Q: The target is Cupin, from Lentzea, possibly just one domain of it.

Target sequence: MRGDVVISPSGEEIVLVDVGRRVLHDDPVIRVWEVTLEPGETHPWHLHHNPYVVLSIEGSEGRMDWLDGSGPRFISEHRGGFVYRPVSPVHRLTNIGTTFYRNRLVELKDLGENLPEPLDVRPDDVGVRTVTDVTLDLEGPHVLAALDGEDVRLHPGGPCRLDGEWFVVELAYLAR

Starting binder sequence: MSEGELRELEERLREIIGEKYPYWAEFFGRNPAKLRLLLRDYLYMSENEDFRREAEENYPPKLAAAMREALERVR

The predicted pose of the binder on its target:
Amino acid sequence: MRGDVVISPSGEEIVLVDVGRRVLHDDPVIRVWEVTLEPGETHPWHLHHNPYVVLSIEGSEGRMDWLDGSGPRFISEHRGGFVYRPVSPVHRLTNIGTTFYRNRLVELKDLGENLPEPLDVRPDDVGVRTVTDVTLDLEGPHVLAALDGEDVRLHPGGPCRLDGEWFVVELAYLAR
Amino acid sequence: MSEGELRELEERLREIIGEKYPYWAEFFGRNPAKLRLLLRDYLYMSENEDFRREAEENYPPKLAAAMREALERVR
Repeated sequence: MRGDVVISPSGEEIVLVDVGRRVLHDDPVIRVWEVTLEPGETHPWHLHHNPYVVLSIEGSEGRMDWLDGSGPRFISEHRGGFVYRPVSPVHRLTNIGTTFYRNRLVELKDLGENLPEPLDVRPDDVGVRTVTDVTLDLEGPHVLAALDGEDVRLHPGGPCRLDGEWFVVELAYLAR
Repeated sequence: MSEGELRELEERLREIIGEKYPYWAEFFGRNPAKLRLLLRDYLYMSENEDFRREAEENYPPKLAAAMREALERVR
């Protein structure tokens, strides 16, 4: 959590930051952040206490460092790509590519912070696709996130019209 | 997975990190609920051969090794 203090292996106090730069949507079951990084910029040490989905808007190459001194993980993202990630230990992300990096980070509160006991859900209970200029009739709750602009919302299900390019994220576990 | 199995796995993991990984021992001492959630996610991903590699790649190598060893001790 932002403001939490951890001690590095070298004995330094590290104050954690938020998992994203700015909150775009926050409700009882999800929180959606904008994450942005210029080439060479680092999003400082943070912790993911919720499982989350990364929805890539502007891709680049990333280097993920772990506070425990483990070797880094290298990631590559592209517009329209996505990845589901579980709760994560303290790490930081550096844009080591040459292009601007932007994503929407969707925290899944009911799979993390809202649980006294972990749910028996699977990663494939979260389905992600992109659509363009469509009318849909959605079954159950979905996160709708525009690839162009900052429009993000939780749709409870039913008809919707989406102009432009959108991520459509099915949260099947919420319909149980 | 049973609550008893998860509790035993957590105990084994704490022993392993206490012996070998002082950073994680201190971190989870301050954040006990996070250990349980992280371990539940690891168990889920590790139960399917298609997901096992992804589970190990989503965690620091040292922590992934500790979780794998803990699982081997329980099962």

A: All structures and binding outcomes here come from computation, and none has been measured.

Q: The binder's D41, in helix 3, rests against target P86. If the D41M variant were built, would it be expected to outbind the starting design, our baseline?

A: Probably not; it is predicted to fall far short. No reliable bound arrangement emerges. The site may need a short, polar side chain, and methionine is long and greasy.

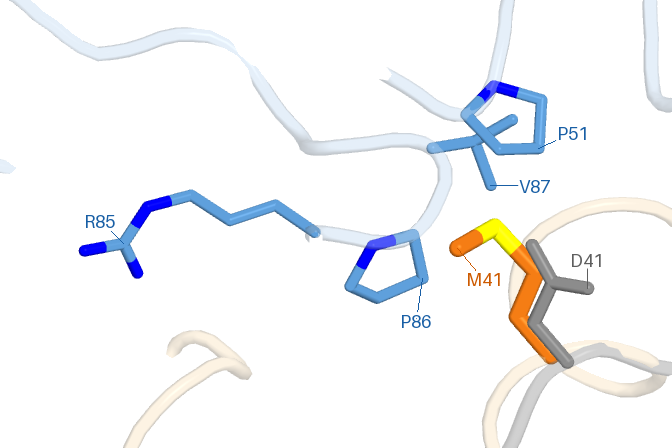
D41M laid onto the baseline's pose near P51, R85, P86 and V87, with the old side chain gray, the new one orange and target residues blue. In every panel, a dashed line is a polar contact in that particular model; the text goes by what most predictions agree on, which may be fewer bonds.

Q: Binder P60, in the loop before helix 5, lies against target W66 and P89. True or false: P60H is predicted to bind less tightly than the baseline.

A: True, much less tightly, and its placement becomes uncertain. Proline probably both stiffens the loop and fits compactly against the two target rings, jobs a larger, polar histidine would do poorly.

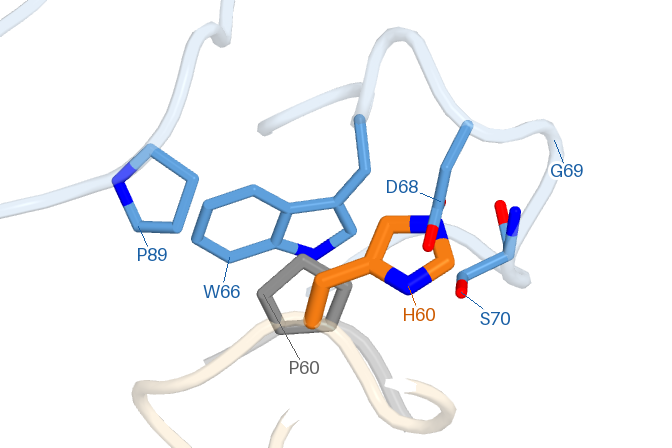
P60H laid onto the baseline's pose, with target W66, D68, G69, S70 and P89.

Q: In helix 4, binder N58 hydrogen-bonds to target R85 and touches P86. Does N58L leave predicted binding intact?

A: Yes, and it improves it. Leucine gives up the hydrogen bond but lies against both residues, while binder R40 gains a hydrogen bond to the backbone of target L119. The proline ring and the arginine's hydrocarbon stem plausibly suit a nonpolar partner. N58L joins the baseline.

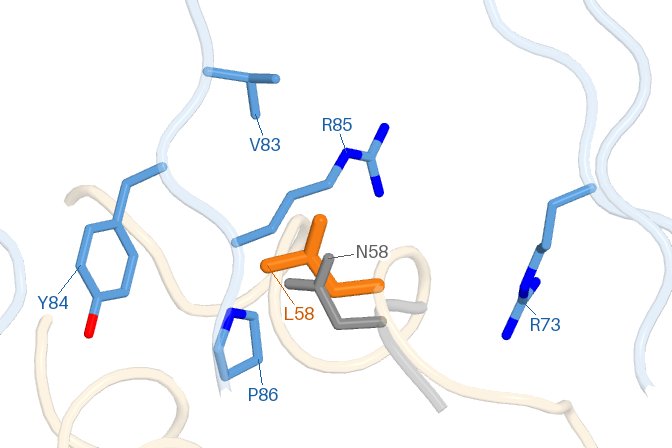
N58L beside target R73, V83, Y84, R85 and P86.

Q: Binder P61, at the start of helix 5, contacts target S70 and R73. Does P61Y hurt the modelled binding?

A: Yes, badly, leaving no dependable pose. Proline is well suited to starting a helix, and tyrosine may lose that advantage while crowding the target.

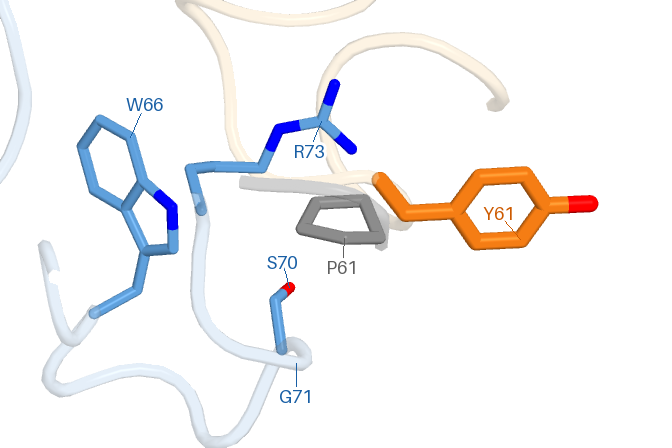
P61Y with target W66, S70, G71 and R73.

Q: Binder L58 now sits against target R85 and P86. Would an L58H variant be expected to beat the baseline?

A: Probably not; it would fall short. Histidine keeps both contacts and adds a hydrogen bond to target S88. Like asparagine, it makes a polar bond here yet trails leucine, which suggests that nonpolar packing matters more.

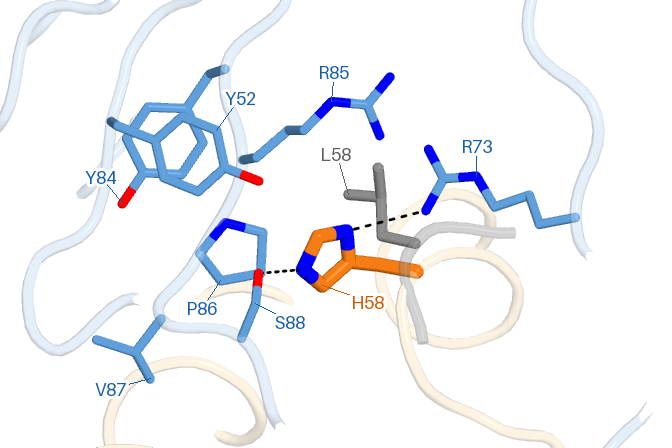
L58H among target Y52, R73, Y84, R85, P86, V87 and S88.

Q: Binder R40, in helix 3, touches target L119 and hydrogen-bonds to its backbone. True or false: R40N binds less tightly in the prediction.

A: True, it binds less tightly. Asparagine makes no lasting contact with the target, probably because it is too short to reach that loop.

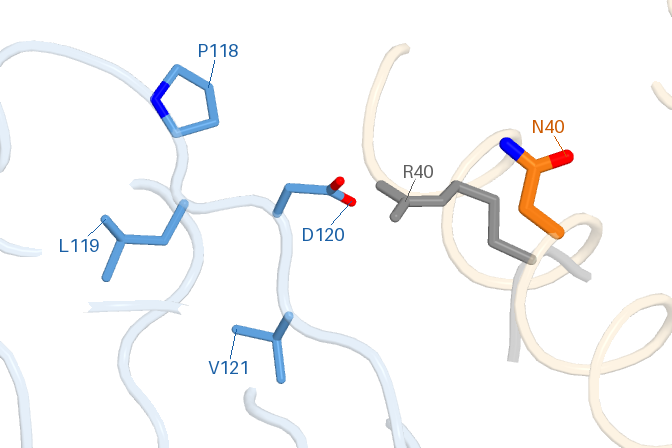
R40N opposite target P118, L119, D120 and V121.

Q: Back to binder P61, against target S70 and R73. Is binding predicted to stay intact with P61K?

A: No, it is severely impaired, and the binder has no well-defined placement. Lysine may be repelled by R73, but since uncharged tyrosine does poorly too, losing proline's compact rigidity is the likelier shared cause.

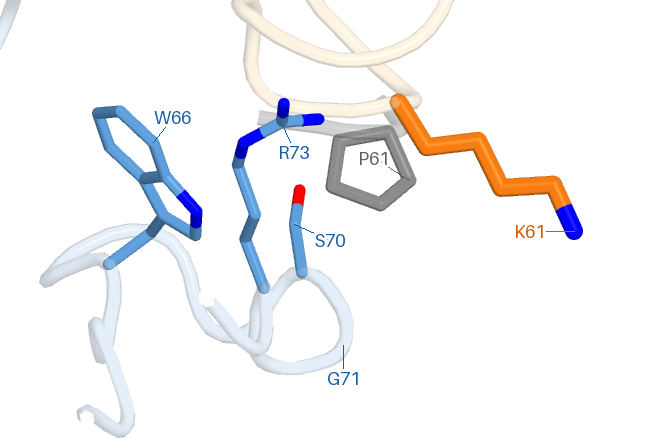
P61K with target W66, S70, G71 and R73.

Q: Binder D41 still touches target P86. Is D41Q expected to hurt binding?

A: Yes, it hurts, and the pose is unreliable. Glutamine costs less than methionine did, but polarity alone seems insufficient. Aspartate's shortness, its charge or both may matter.

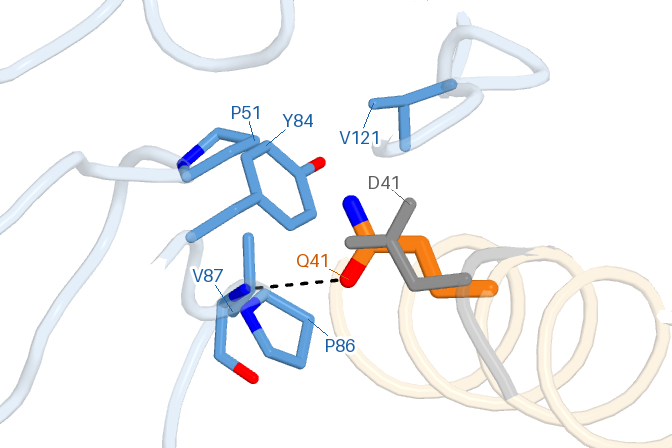
D41Q near target P51, Y84, P86, V87 and V121.

Q: Take binder R40 again, with its bond to the backbone of target L119. Would R40V be expected to outbind the baseline?

A: Probably not; it would fall far short, with no trustworthy pose. Valine, like asparagine, lacks arginine's reach. It also has no side-chain hydrogen-bond donor and is a mediocre helix former, which may explain the larger loss.

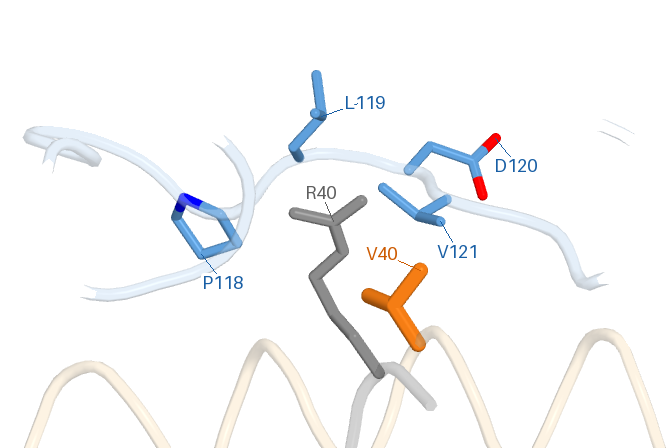
R40V opposite target P118, L119, D120 and V121.

Q: Binder F51, in helix 4, leans on target D124. True or false: F51T is predicted to bind less tightly.

A: False; it binds far more tightly. Threonine itself has no consistent target contact. Elsewhere, binder D41 now touches and hydrogen-bonds to target Y84, and binder F27 meets target P89, though binder Y23 leaves target P9. Removing a bulky ring from beside a carboxylate may let the binder settle better, but that explanation is tentative. F51T is carried forward.

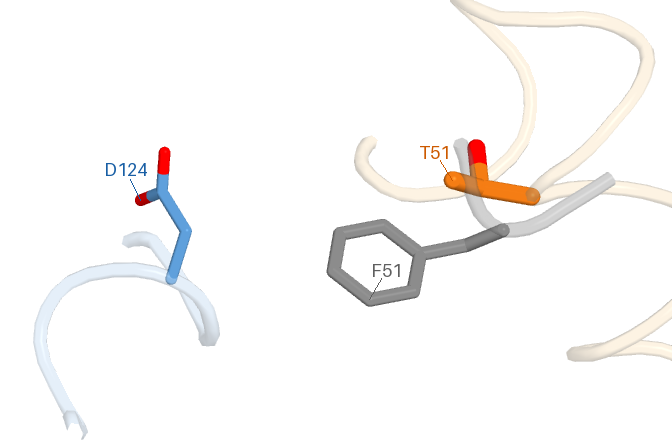
F51T with target D124.

Q: Binder D41 now hydrogen-bonds to target Y84 and contacts Y84, P86 and P123. Does D41S preserve predicted binding?

A: No, it greatly impairs it, and no convincing complex forms. Serine is small and polar, so those traits are not enough. Together with methionine and glutamine, it points to a need for aspartate's particular combination of length and charge.

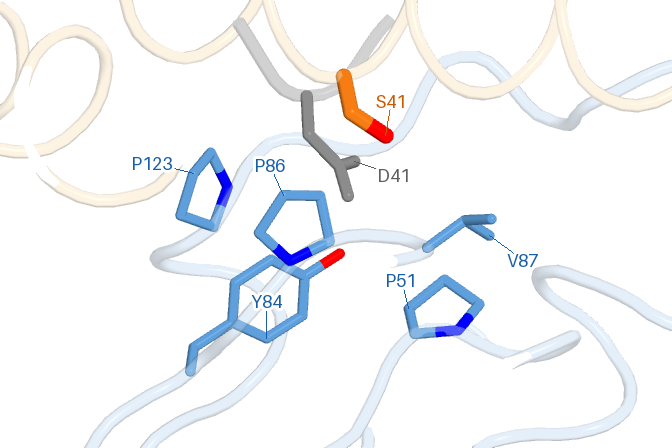
D41S among target P51, Y84, P86, V87 and P123.

Q: Binder A64, in helix 5, only grazes target R73. Does A64P hurt binding in the prediction?

A: Yes, heavily, and the pose becomes uncertain. So faint a contact hardly explains that. More likely, proline distorts the helix and displaces the neighboring binder residues that meet the target.

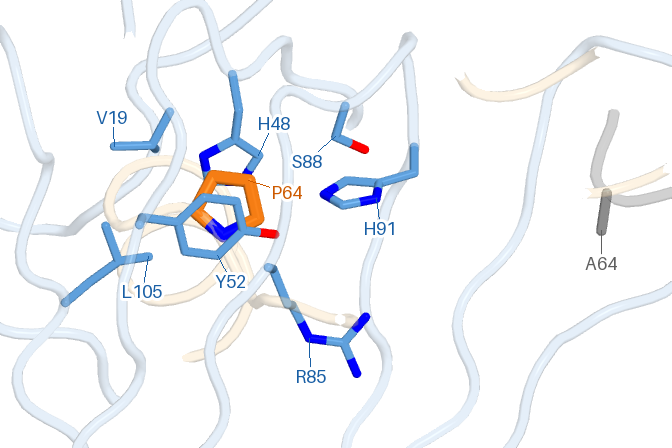
A64P laid onto the baseline's pose, with target V19, H48, Y52, R85, S88, H91 and L105.

Q: Binder E57, in helix 4, forms a backbone hydrogen bond with target R73. Would an E57D variant be expected to beat the baseline?

A: Probably not; it would fall short. Aspartate keeps that bond and adds a salt bridge to R73. Binder Y23 regains target P9, while binder F27 loses target P89. These contacts do not clearly explain the decline, though aspartate's weaker preference for helices may contribute.

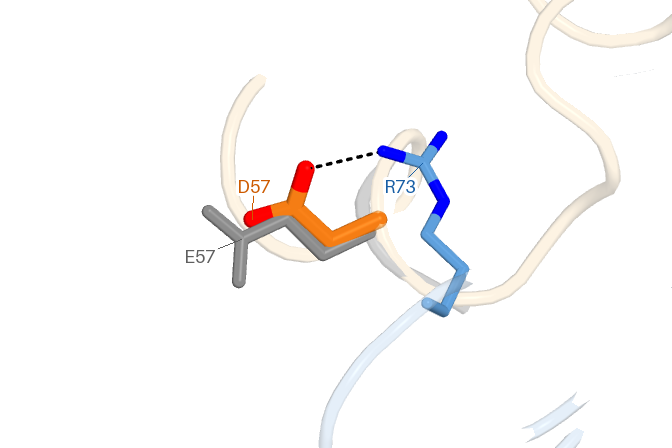
E57D beside target R73.

Q: Binder A33, in helix 3, has no regular contact with the target. True or false: A33R is predicted to bind less tightly.

A: False; it binds more tightly. Arginine hydrogen-bonds to the backbone of target G112 and L115 and forms a salt bridge with E117. Its long, positive side chain seems to span a gap that alanine cannot, reaching a loop that offers backbone oxygens and a negative charge. A33R enters the baseline.

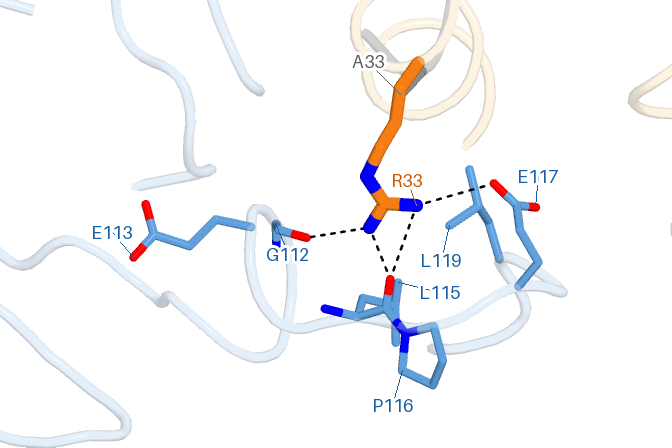
A33R with target G112, E113, L115, P116, E117 and L119.

Q: One helical turn along, binder L37 nestles against target V87, G112 and L119. Does L37A leave modelled binding intact?

A: No, it weakens it greatly. Alanine touches only target L111. Binder R33 loses both backbone bonds, and binder R36 loses a salt bridge to target E117. Leucine probably fills a nonpolar space and so holds the neighboring arginines in register with the loop.

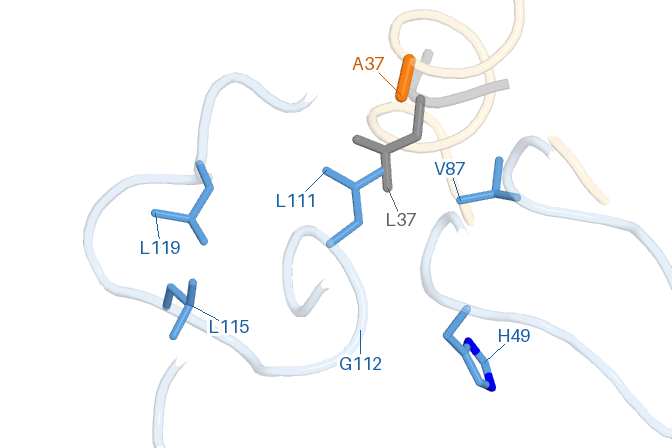
L37A among target H49, V87, L111, G112, L115 and L119.

Q: Binder E26, in helix 2, makes no persistent target contact. Is E26R expected to hurt binding?

A: No, binding is essentially unchanged. Arginine merely brushes target S8, so the position seems too peripheral for this charge reversal to matter. The baseline keeps E26.

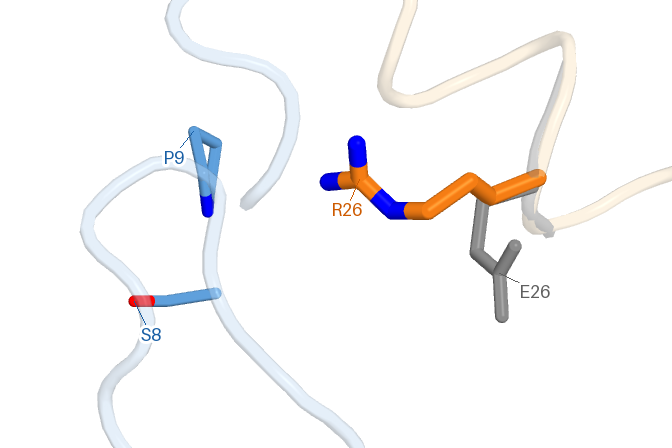
E26R near target S8 and P9.

Q: Return to binder A64 and its faint contact with target R73. Would A64H be expected to outbind the baseline?

A: Probably not; it would fall short. Histidine finds no stable partner. Binder F27 loses target P89, and binder E57 loses the salt bridge it makes with target R73 in the current baseline. As with proline, the cost may be indirect, with small, helix-friendly alanine better preserving the local structure.

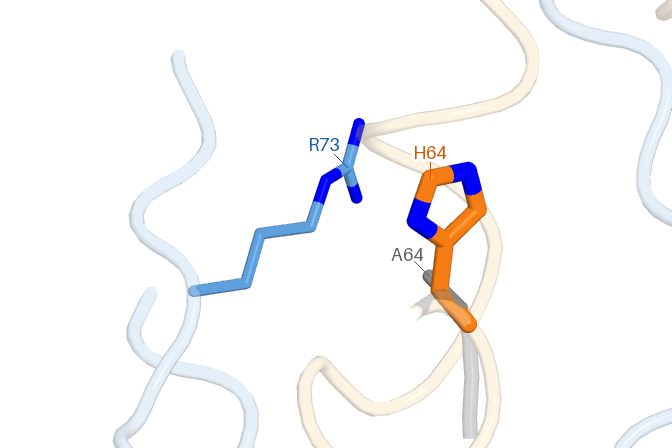
A64H beside target R73.

Q: Binder K34, in helix 3, lies along target L47 and V87 and hydrogen-bonds to the backbone of H48. True or false: K34S is predicted to bind less tightly.

A: True, far less tightly. Serine retains only the V87 contact. Binder R33 loses its backbone bonds, and binder R36 its bridge to target E117. New contacts do not compensate: binder L37 meets target P51, binder R40 pairs with target D120, and binder L58 makes a backbone hydrogen bond with target R85. Lysine's long stem and charged tip probably anchor the helix, which shifts without them.

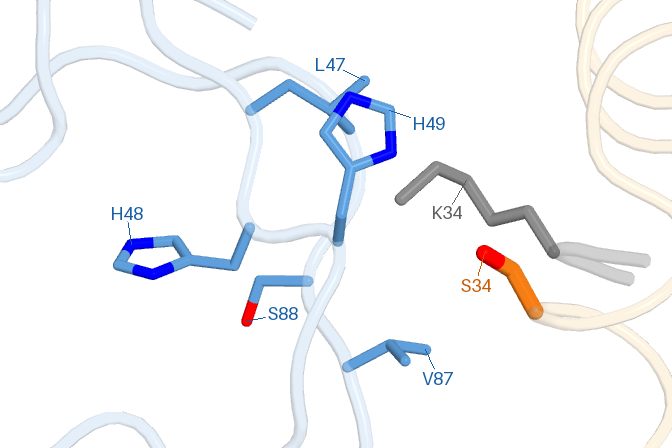
K34S with target L47, H48, H49, V87 and S88.

Q: Which design comes out best overall?

A: The one combining N58L, F51T and A33R. It is predicted to bind far better than the starting design, with a confidently modelled interface.

Final binder sequence: MSEGELRELEERLREIIGEKYPYWAEFFGRNPRKLRLLLRDYLYMSENEDTRREAEELYPPKLAAAMREALERVR

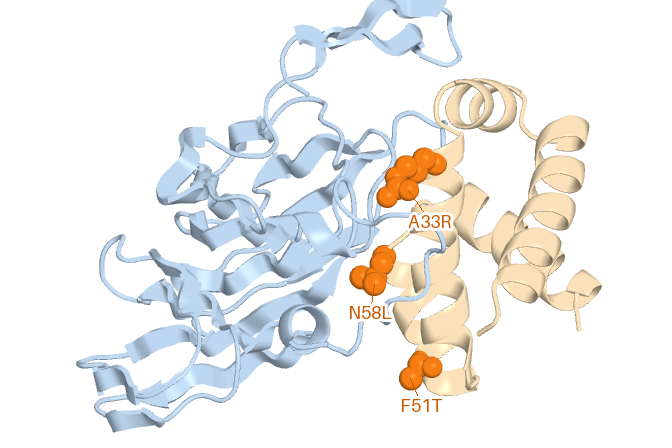
The whole final complex, with the target pale blue, the binder pale orange and the side chains that differ from the start as orange spheres.

Q: What does this target want from a binder?

A: The predictions favor a helix 3 that combines reach with nonpolar packing. Binder R33, K34 and R40 supply long, positive side chains that bond to the target's backbone, in the final design at G112 and L115, H48, and L111 respectively. Binder R33 and R36 also pair with target E117. Among them, binder L37 provides hydrophobic bulk against target V87 and L119, and binder D41 offers a short carboxylate to target Y84.

Farther along the binder, they favor leucine at 58 against target R85 and P86, prolines at 60 and 61 against target W66, P89, S70 and R73, glutamate over aspartate at 57, and alanine at 64. At 51, threonine is preferred to phenylalanine despite making no steady contact. Binder Y23, W24, F27 and Y44 add aromatic packing, though no variant tests them.

The predictions argue against shortening binder residues 34, 37 or 40, replacing D41 or either of those prolines, and putting proline or histidine at 64. They also caution against judging a replacement by its new polar bonds, since H58 and D57 each add one and still lower predicted binding.